Engineer: The binder covers a mostly helical surface on a HEPN domain-containing protein from Thermococci, where the first and last helices meet the chain's tail.

The target sequence: MEEEMLRKINEYIESGDEYFKEGDYRLAFRSYLEAMYSISVYLIYRDLGMLLPPSGALGMVKIRYPDIYEVVEKYLPYETRITSVDEAVVKSIREDLIKVYKENI

The starting nanobody: QVQLVESGGGLVQPGGRLRLSCAASGFVFEVADMQWYRQSPGTERELVAAIDGGGSSTDYGDSVKGRFTISRDNAKTTVYLEMNSLKPEDTATYYCSAALKRGEYWGRGTQVTVSS

The two are predicted to dock like this:
Amino acid sequence: MEEEMLRKINEYIESGDEYFKEGDYRLAFRSYLEAMYSISVYLIYRDLGMLLPPSGALGMVKIRYPDIYEVVEKYLPYETRITSVDEAVVKSIREDLIKVYKENI
Amino acid sequence: QVQLVESGGGLVQPGGRLRLSCAASGFVFEVADMQWYRQSPGTERELVAAIDGGGSSTDYGDSVKGRFTISRDNAKTTVYLEMNSLKPEDTATYYCSAALKRGEYWGRGTQVTVSS
């Protein structure tokens, strides 16, 4: 279970990197945001033993890992404003994602 | 799965040079500190060189300072060890390792033999 969750995180990051190289910034952004959700699910499972869907895991992350929640919350508005996603936004979410990954994975 | 695969070892004369490579997969390479260790039969494994995830900070064992250079290429997910002015005492199995928050991972090693 944990190895599958870790594989999913890595796959989203790799997909995001590939889309970024291709100039598909909206797809890159979505992949990185999915990686954030997958990290949230993993951390709640690892530390609290709870297997939650992304929305439930994110609710628990707000309480248990407020620093991570702040990062995710920063990018949530772009889900409904995907036309506002450009190269700069994608670089920003990737940088934040890599920091979260390094500090927790 | 974290995988580390060393290559580039071999037999070389004293004073010679070799370049070791370690190809990495199964993790976000740029976040991991990478290291080279070596071990001769009957000895403890010793640190040869280390490089941080960003590539800006390096460290070396005293016996290799000035002769060996560690570097990394994050685009190729590969870490290197340039070995110059090789001596018989450099003969060992060389191991690549990756340090992640989850733990430390090791390759199977590549043999370097320095002999006339």

Numbering is sequential along each chain, not by an antibody scheme. How do they fit together?

Analyst: All structures and binding outcomes here are computed, and none is measured. In the binder's CDR1 loop, the Gly26 backbone hydrogen-bonds to target Asn10. Val28 rests against target Ile13 and Tyr101, making a backbone hydrogen bond to the latter. Glu30 forms a salt bridge with target Arg94, and Val31 lies against target Tyr101 and Lys102. In CDR3, Lys101 meets target Asn104 and Ile105, while Arg102 contacts target Leu6 and Ile105, pairing backbones with Ile105.

Engineer: What does the first round, D33E+G103S, do to the binder?

Analyst: Predicted affinity increases, and this becomes the running best. Binder position 33 has no lasting target contact before or after, while Ser103, unlike the glycine, grazes target Ile105. Binder Val28 gains target Ile98, Lys101 leaves target Asn104 and Ile105 for Glu103, and Arg102 trades target Leu6 for the like-charged Arg46. The loops may settle differently, but neither substitution can be credited alone.

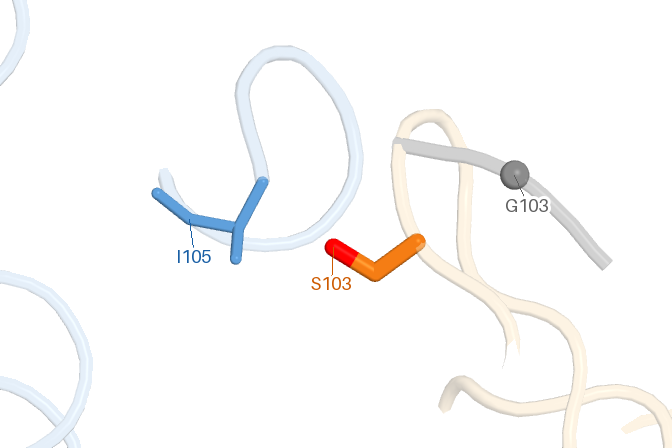
G103S beside target Ile105, with the old side chain gray, the new one orange and target residues blue. These views use one predicted model apiece and draw its polar contacts as dashes; only those that persist from model to model count as bonds in the text.

Engineer: Building on that, what about F27T+V31E?

Analyst: Predicted affinity decreases sharply, and the binder cannot be placed reliably. Its Phe27 only brushes target Asn10 and Tyr101, but Val31 sits against Tyr101 and Lys102. Glutamate may be too polar there, despite the nearby lysine. The pair is dropped.

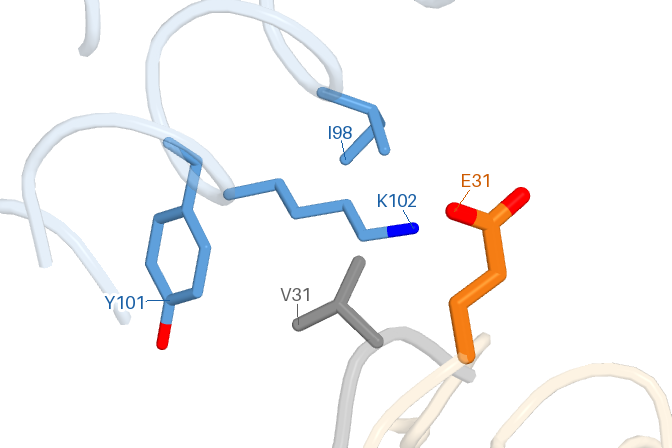
V31E overlaid on the earlier pose, with target Ile98, Tyr101 and Lys102.

Engineer: And F27R+V28I?

Analyst: A large decrease in predicted affinity follows, with no dependable pose. Binder Val28 nestles among target Ile13, Ile98 and Tyr101, where an extra carbon may not fit. Replacing Phe27 with a charged residue could also disturb CDR1.

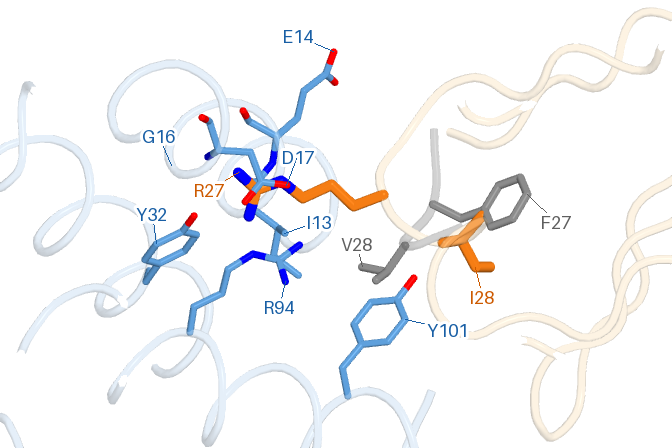
F27R+V28I overlaid on the earlier pose, near target Ile13, Asp17, Arg94 and Tyr101.

Engineer: How does V28T+E30D fare?

Analyst: Predicted affinity decreases steeply, leaving the placement uncertain. Threonine keeps valine's shape but brings a hydroxyl to a hydrophobic patch. Aspartate keeps the charge of binder Glu30 but may be too short to reach target Arg94.

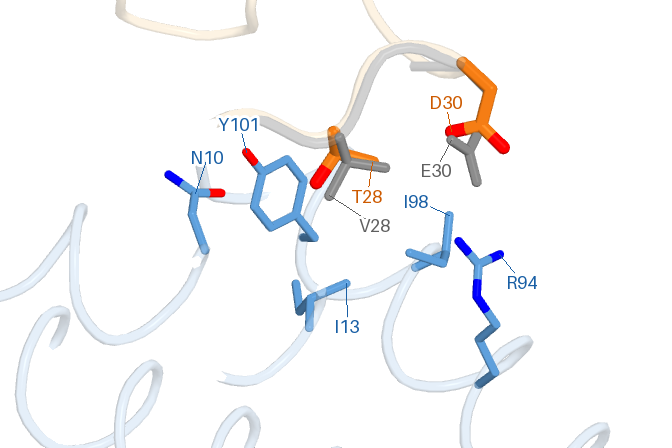
V28T+E30D overlaid on the earlier pose, near target Ile13, Arg94, Ile98 and Tyr101.

Engineer: In CDR3, what comes of L100N+R102K?

Analyst: Here predicted affinity decreases greatly, and no trustworthy pose emerges. Binder Leu100 lightly touches target Tyr101 and Ile105, which asparagine may suit less well. Lysine keeps the positive charge near target Arg46 but lacks arginine's flat end, which may help it lie against that residue.

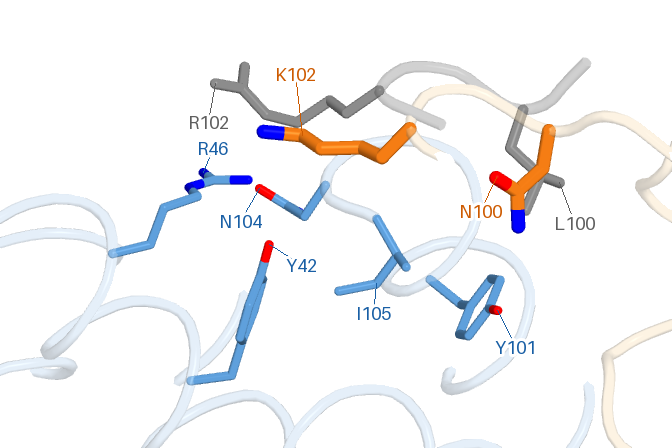
L100N+R102K near target Arg46, Tyr101, Asn104 and Ile105.

Engineer: What about V31E+R102K?

Analyst: Predicted affinity again decreases heavily, without a reliable pose. The binder's contacts with target Tyr101 and Lys102 and with Arg46 and Ile105 are disturbed together, so neither substitution is cleared or singled out.

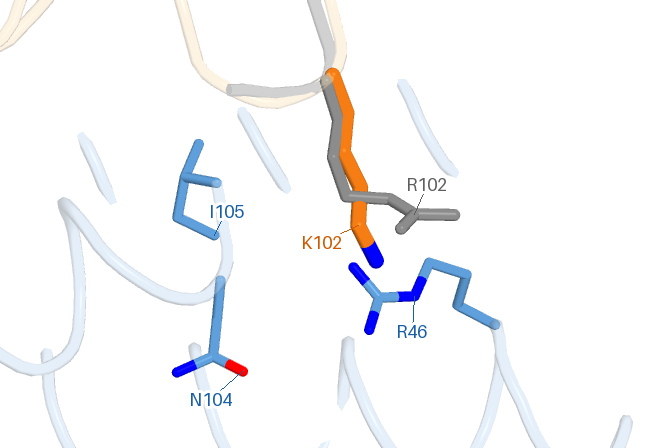
R102K overlaid on the earlier pose, with target Arg46, Asn104 and Ile105.

Engineer: What happens with V28I+L100I?

Analyst: The decrease in predicted affinity is large, and the binding position is unresolved. Both binder sites border target Tyr101 and both stay hydrophobic, which suggests that shape matters as well as greasiness.

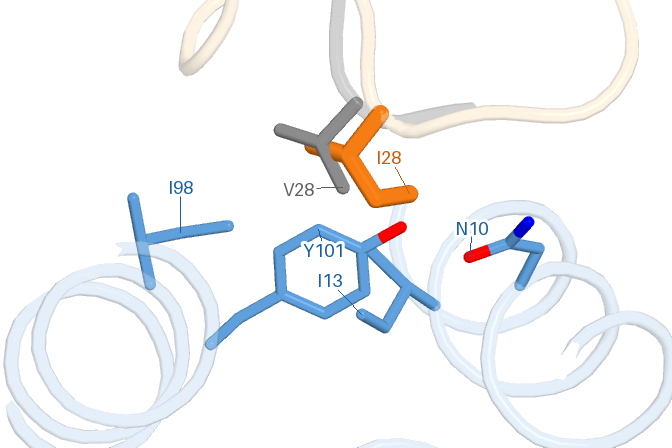
V28I among target Asn10, Ile13, Ile98 and Tyr101.

Engineer: And E30Y+S103D?

Analyst: Predicted affinity decreases markedly, with no credible placement. Tyrosine cannot replace the binder's salt bridge to target Arg94. Aspartate also puts a negative charge beside target Ile105, the end of the modelled chain, which may be unwelcome.

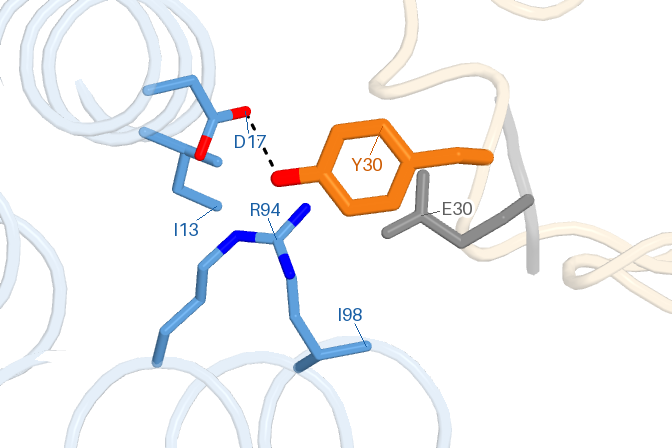
E30Y near target Ile13, Asp17, Arg94 and Ile98.

Engineer: Where does L100V+R102K lead?

Analyst: To a steep decrease in predicted affinity and an uncertain pose. The shorter valine may fall short of target Tyr101 and Ile105. Every pair so far containing R102K fares badly, casting suspicion on it without isolating it.

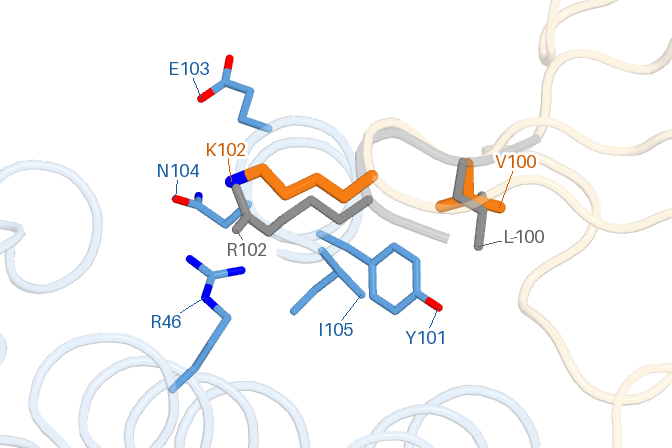
L100V+R102K near target Arg46, Tyr101, Asn104 and Ile105.

Engineer: What is the result of E30D+L100K?

Analyst: Predicted affinity decreases sharply, and the complex has no dependable arrangement. Shortening binder Glu30 may strain its bridge to target Arg94, while lysine brings a charge to the largely nonpolar surface of target Tyr101 and Ile105.

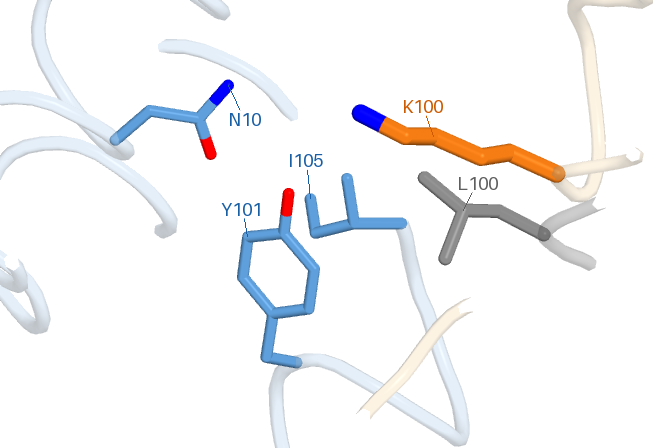
L100K near target Asn10, Tyr101 and Ile105.

Engineer: How about K101Y+R102Y?

Analyst: This round decreases predicted affinity greatly and leaves the pose in doubt. Binder Lys101 lies against target Glu103, where its positive charge may help, and Arg102 against target Arg46 and Ile105. Adjacent rings could crowd the loop, but their separate effects are unknown.

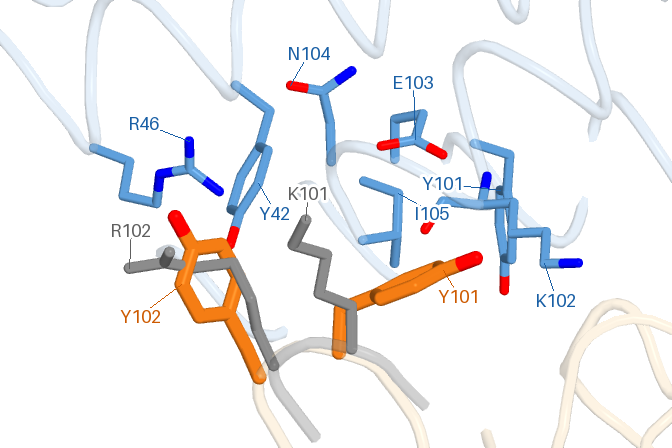
K101Y+R102Y overlaid on the earlier pose, near target Arg46, Glu103, Asn104 and Ile105.

Engineer: And V28I+A99S?

Analyst: Predicted affinity decreases by a wide margin, though a pose remains. Binder Ile28 still meets target Ile13 and Tyr101 but loses Ile98 and the backbone hydrogen bond to Tyr101, suggesting a poorer fit. Binder position 99 makes no lasting target contact either way, although serine could affect CDR3 indirectly.

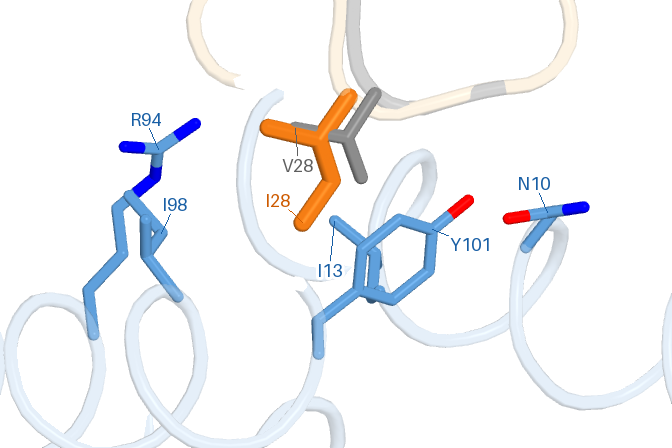
V28I with target Asn10, Ile13, Arg94, Ile98 and Tyr101.

Engineer: What does G26T+V28W do?

Analyst: It brings a large decrease in predicted affinity. Binder Trp28 keeps valine's contacts and hydrogen bond and adds target Leu97. Thr26, however, loses the backbone hydrogen bond to target Asn10, only skimming it and Glu3, Leu6 and Arg7. Binder Glu30 nears the like-charged target Asp17, Arg102 exchanges target Arg46 for Asn104, and Gln1 reaches target Glu3. The added bulk may shift the binder, with costs that outweigh the new contacts.

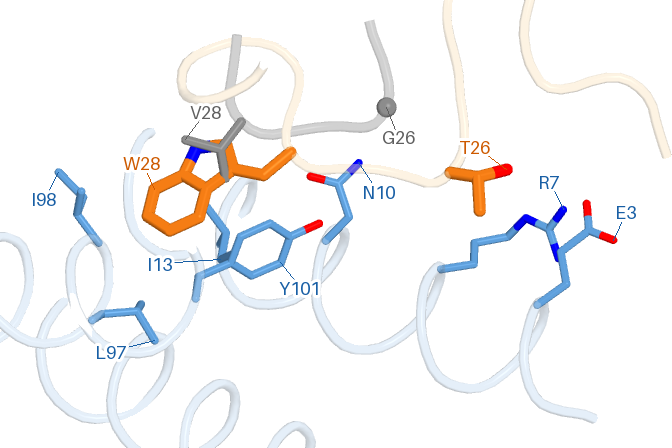
G26T+V28W near target Asn10, Ile13, Leu97, Ile98 and Tyr101.

Engineer: What of L100F+K101R?

Analyst: Predicted affinity decreases steeply, with no reliable placement. The binder keeps a hydrophobic group toward target Tyr101 and Ile105 and a positive one toward Glu103. Both are larger, so crowding is possible, but the contacts don't establish a cause.

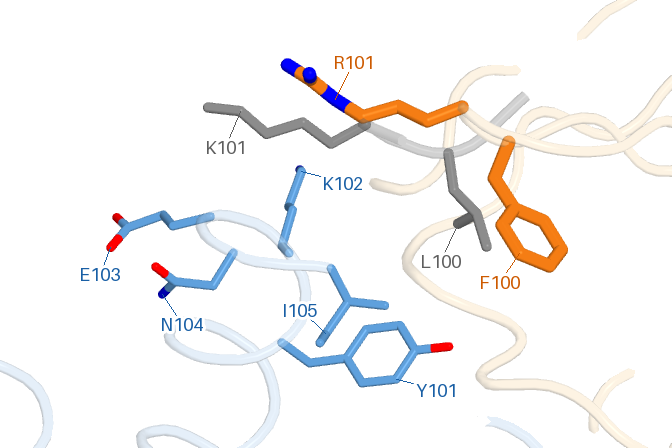
L100F+K101R near target Tyr101, Glu103, Asn104 and Ile105.

Engineer: How does E30Y+R102D turn out?

Analyst: With a heavy decrease in predicted affinity and an unsettled pose. Aspartate might attract target Arg46, but it offers little surface to lie against Ile105. Meanwhile the binder gives up the charge that pairs with target Arg94.

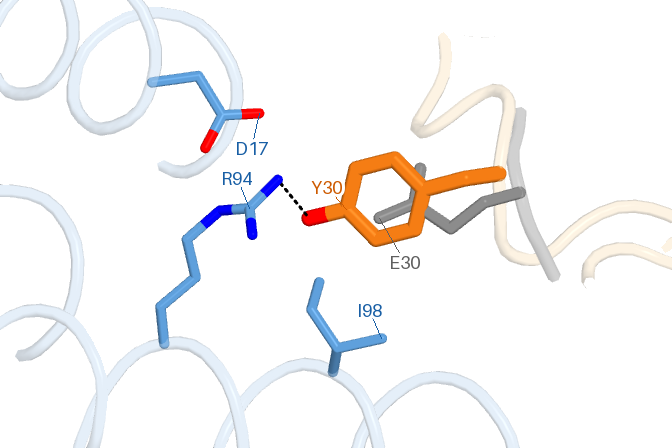
E30Y near target Asp17, Arg94 and Ile98.

Engineer: And R102Y+S103N?

Analyst: Predicted affinity increases, making this the running best. Binder Tyr102 keeps the contacts with target Arg46 and Ile105, including the backbone pairing, and adds Asn104. Its neutral ring removes the like-charge clash and plausibly suits the flat end of Arg46. Where serine only grazed target Ile105, Asn103 hydrogen-bonds to its backbone through both main chain and side chain. Binder Leu100 also sits more firmly against target Tyr101. The gain belongs to the pair, since R102Y fares badly alongside K101Y.

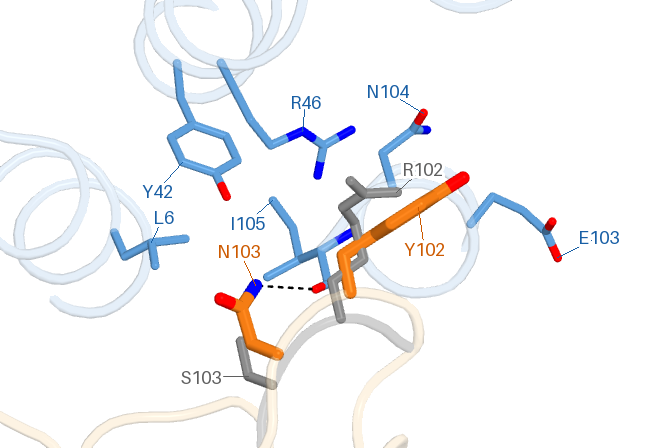
R102Y+S103N near target Arg46, Asn104 and Ile105.

Engineer: From that design, what does L100S+Y105K give?

Analyst: Predicted affinity decreases sharply, and the pose becomes unreliable. Serine is probably too small and polar to replace binder Leu100 against target Tyr101 and Ile105. Binder Tyr105 only brushes target Leu6, though its ring might also support CDR3.

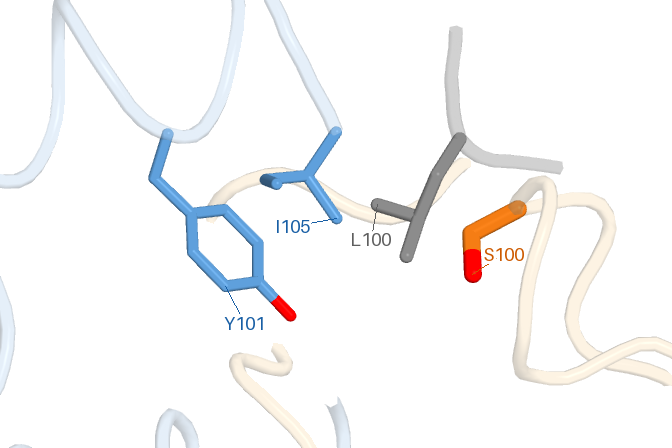
L100S beside target Tyr101 and Ile105.

Engineer: What about V28L+V31Q?

Analyst: The decrease in predicted affinity is large, with no trustworthy pose. Both binder valines lie against target Tyr101. Leucine branches differently and glutamine is longer and polar, so either may spoil the fit.

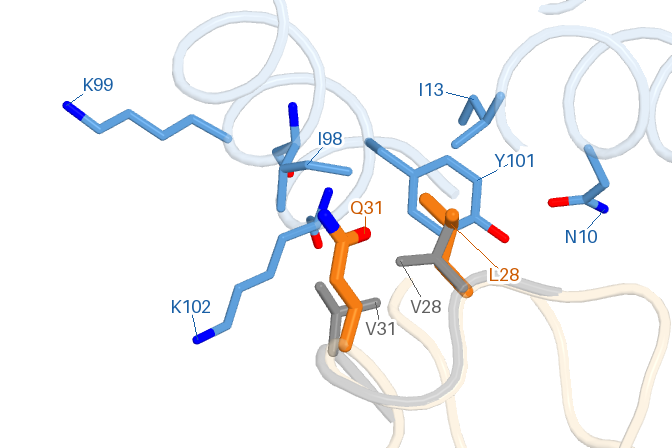
V28L+V31Q overlaid on the earlier pose, near target Ile13, Ile98, Tyr101 and Lys102.

Engineer: Which design comes out ahead?

Analyst: The one carrying D33E+R102Y+G103N relative to the start. Its predicted affinity is far higher, and its interface is modelled with confidence.

Its sequence: QVQLVESGGGLVQPGGRLRLSCAASGFVFEVAEMQWYRQSPGTERELVAAIDGGGSSTDYGDSVKGRFTISRDNAKTTVYLEMNSLKPEDTATYYCSAALKYNEYWGRGTQVTVSS

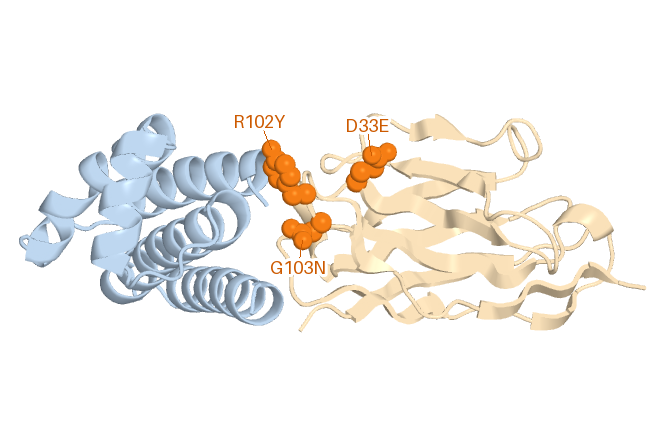
The whole final complex, with the target pale blue, the binder pale orange and side chains that differ from the start as orange spheres.

Engineer: So what does this target want from a binder?

Analyst: In CDR1, the predictions favor Gly26, whose backbone bonds to target Asn10, compact valines at 28 and 31 against target Tyr101 and its neighbors, and the long, acidic Glu30 for target Arg94. In CDR3, they favor hydrophobic Leu100 against target Tyr101 and Ile105, Lys101 beside target Glu103, and aromatic Tyr102 against target Arg46, together with Asn103 bonding to the backbone of target Ile105.

Because substitutions come in pairs, the cautions are inferences. The predictions disfavor polar or reshaped side chains at binder positions 28, 31 and 100, shortening or neutralizing Glu30, replacing Lys101, and lysine or aspartate at 102. Even conservative swaps around target Tyr101 appear risky.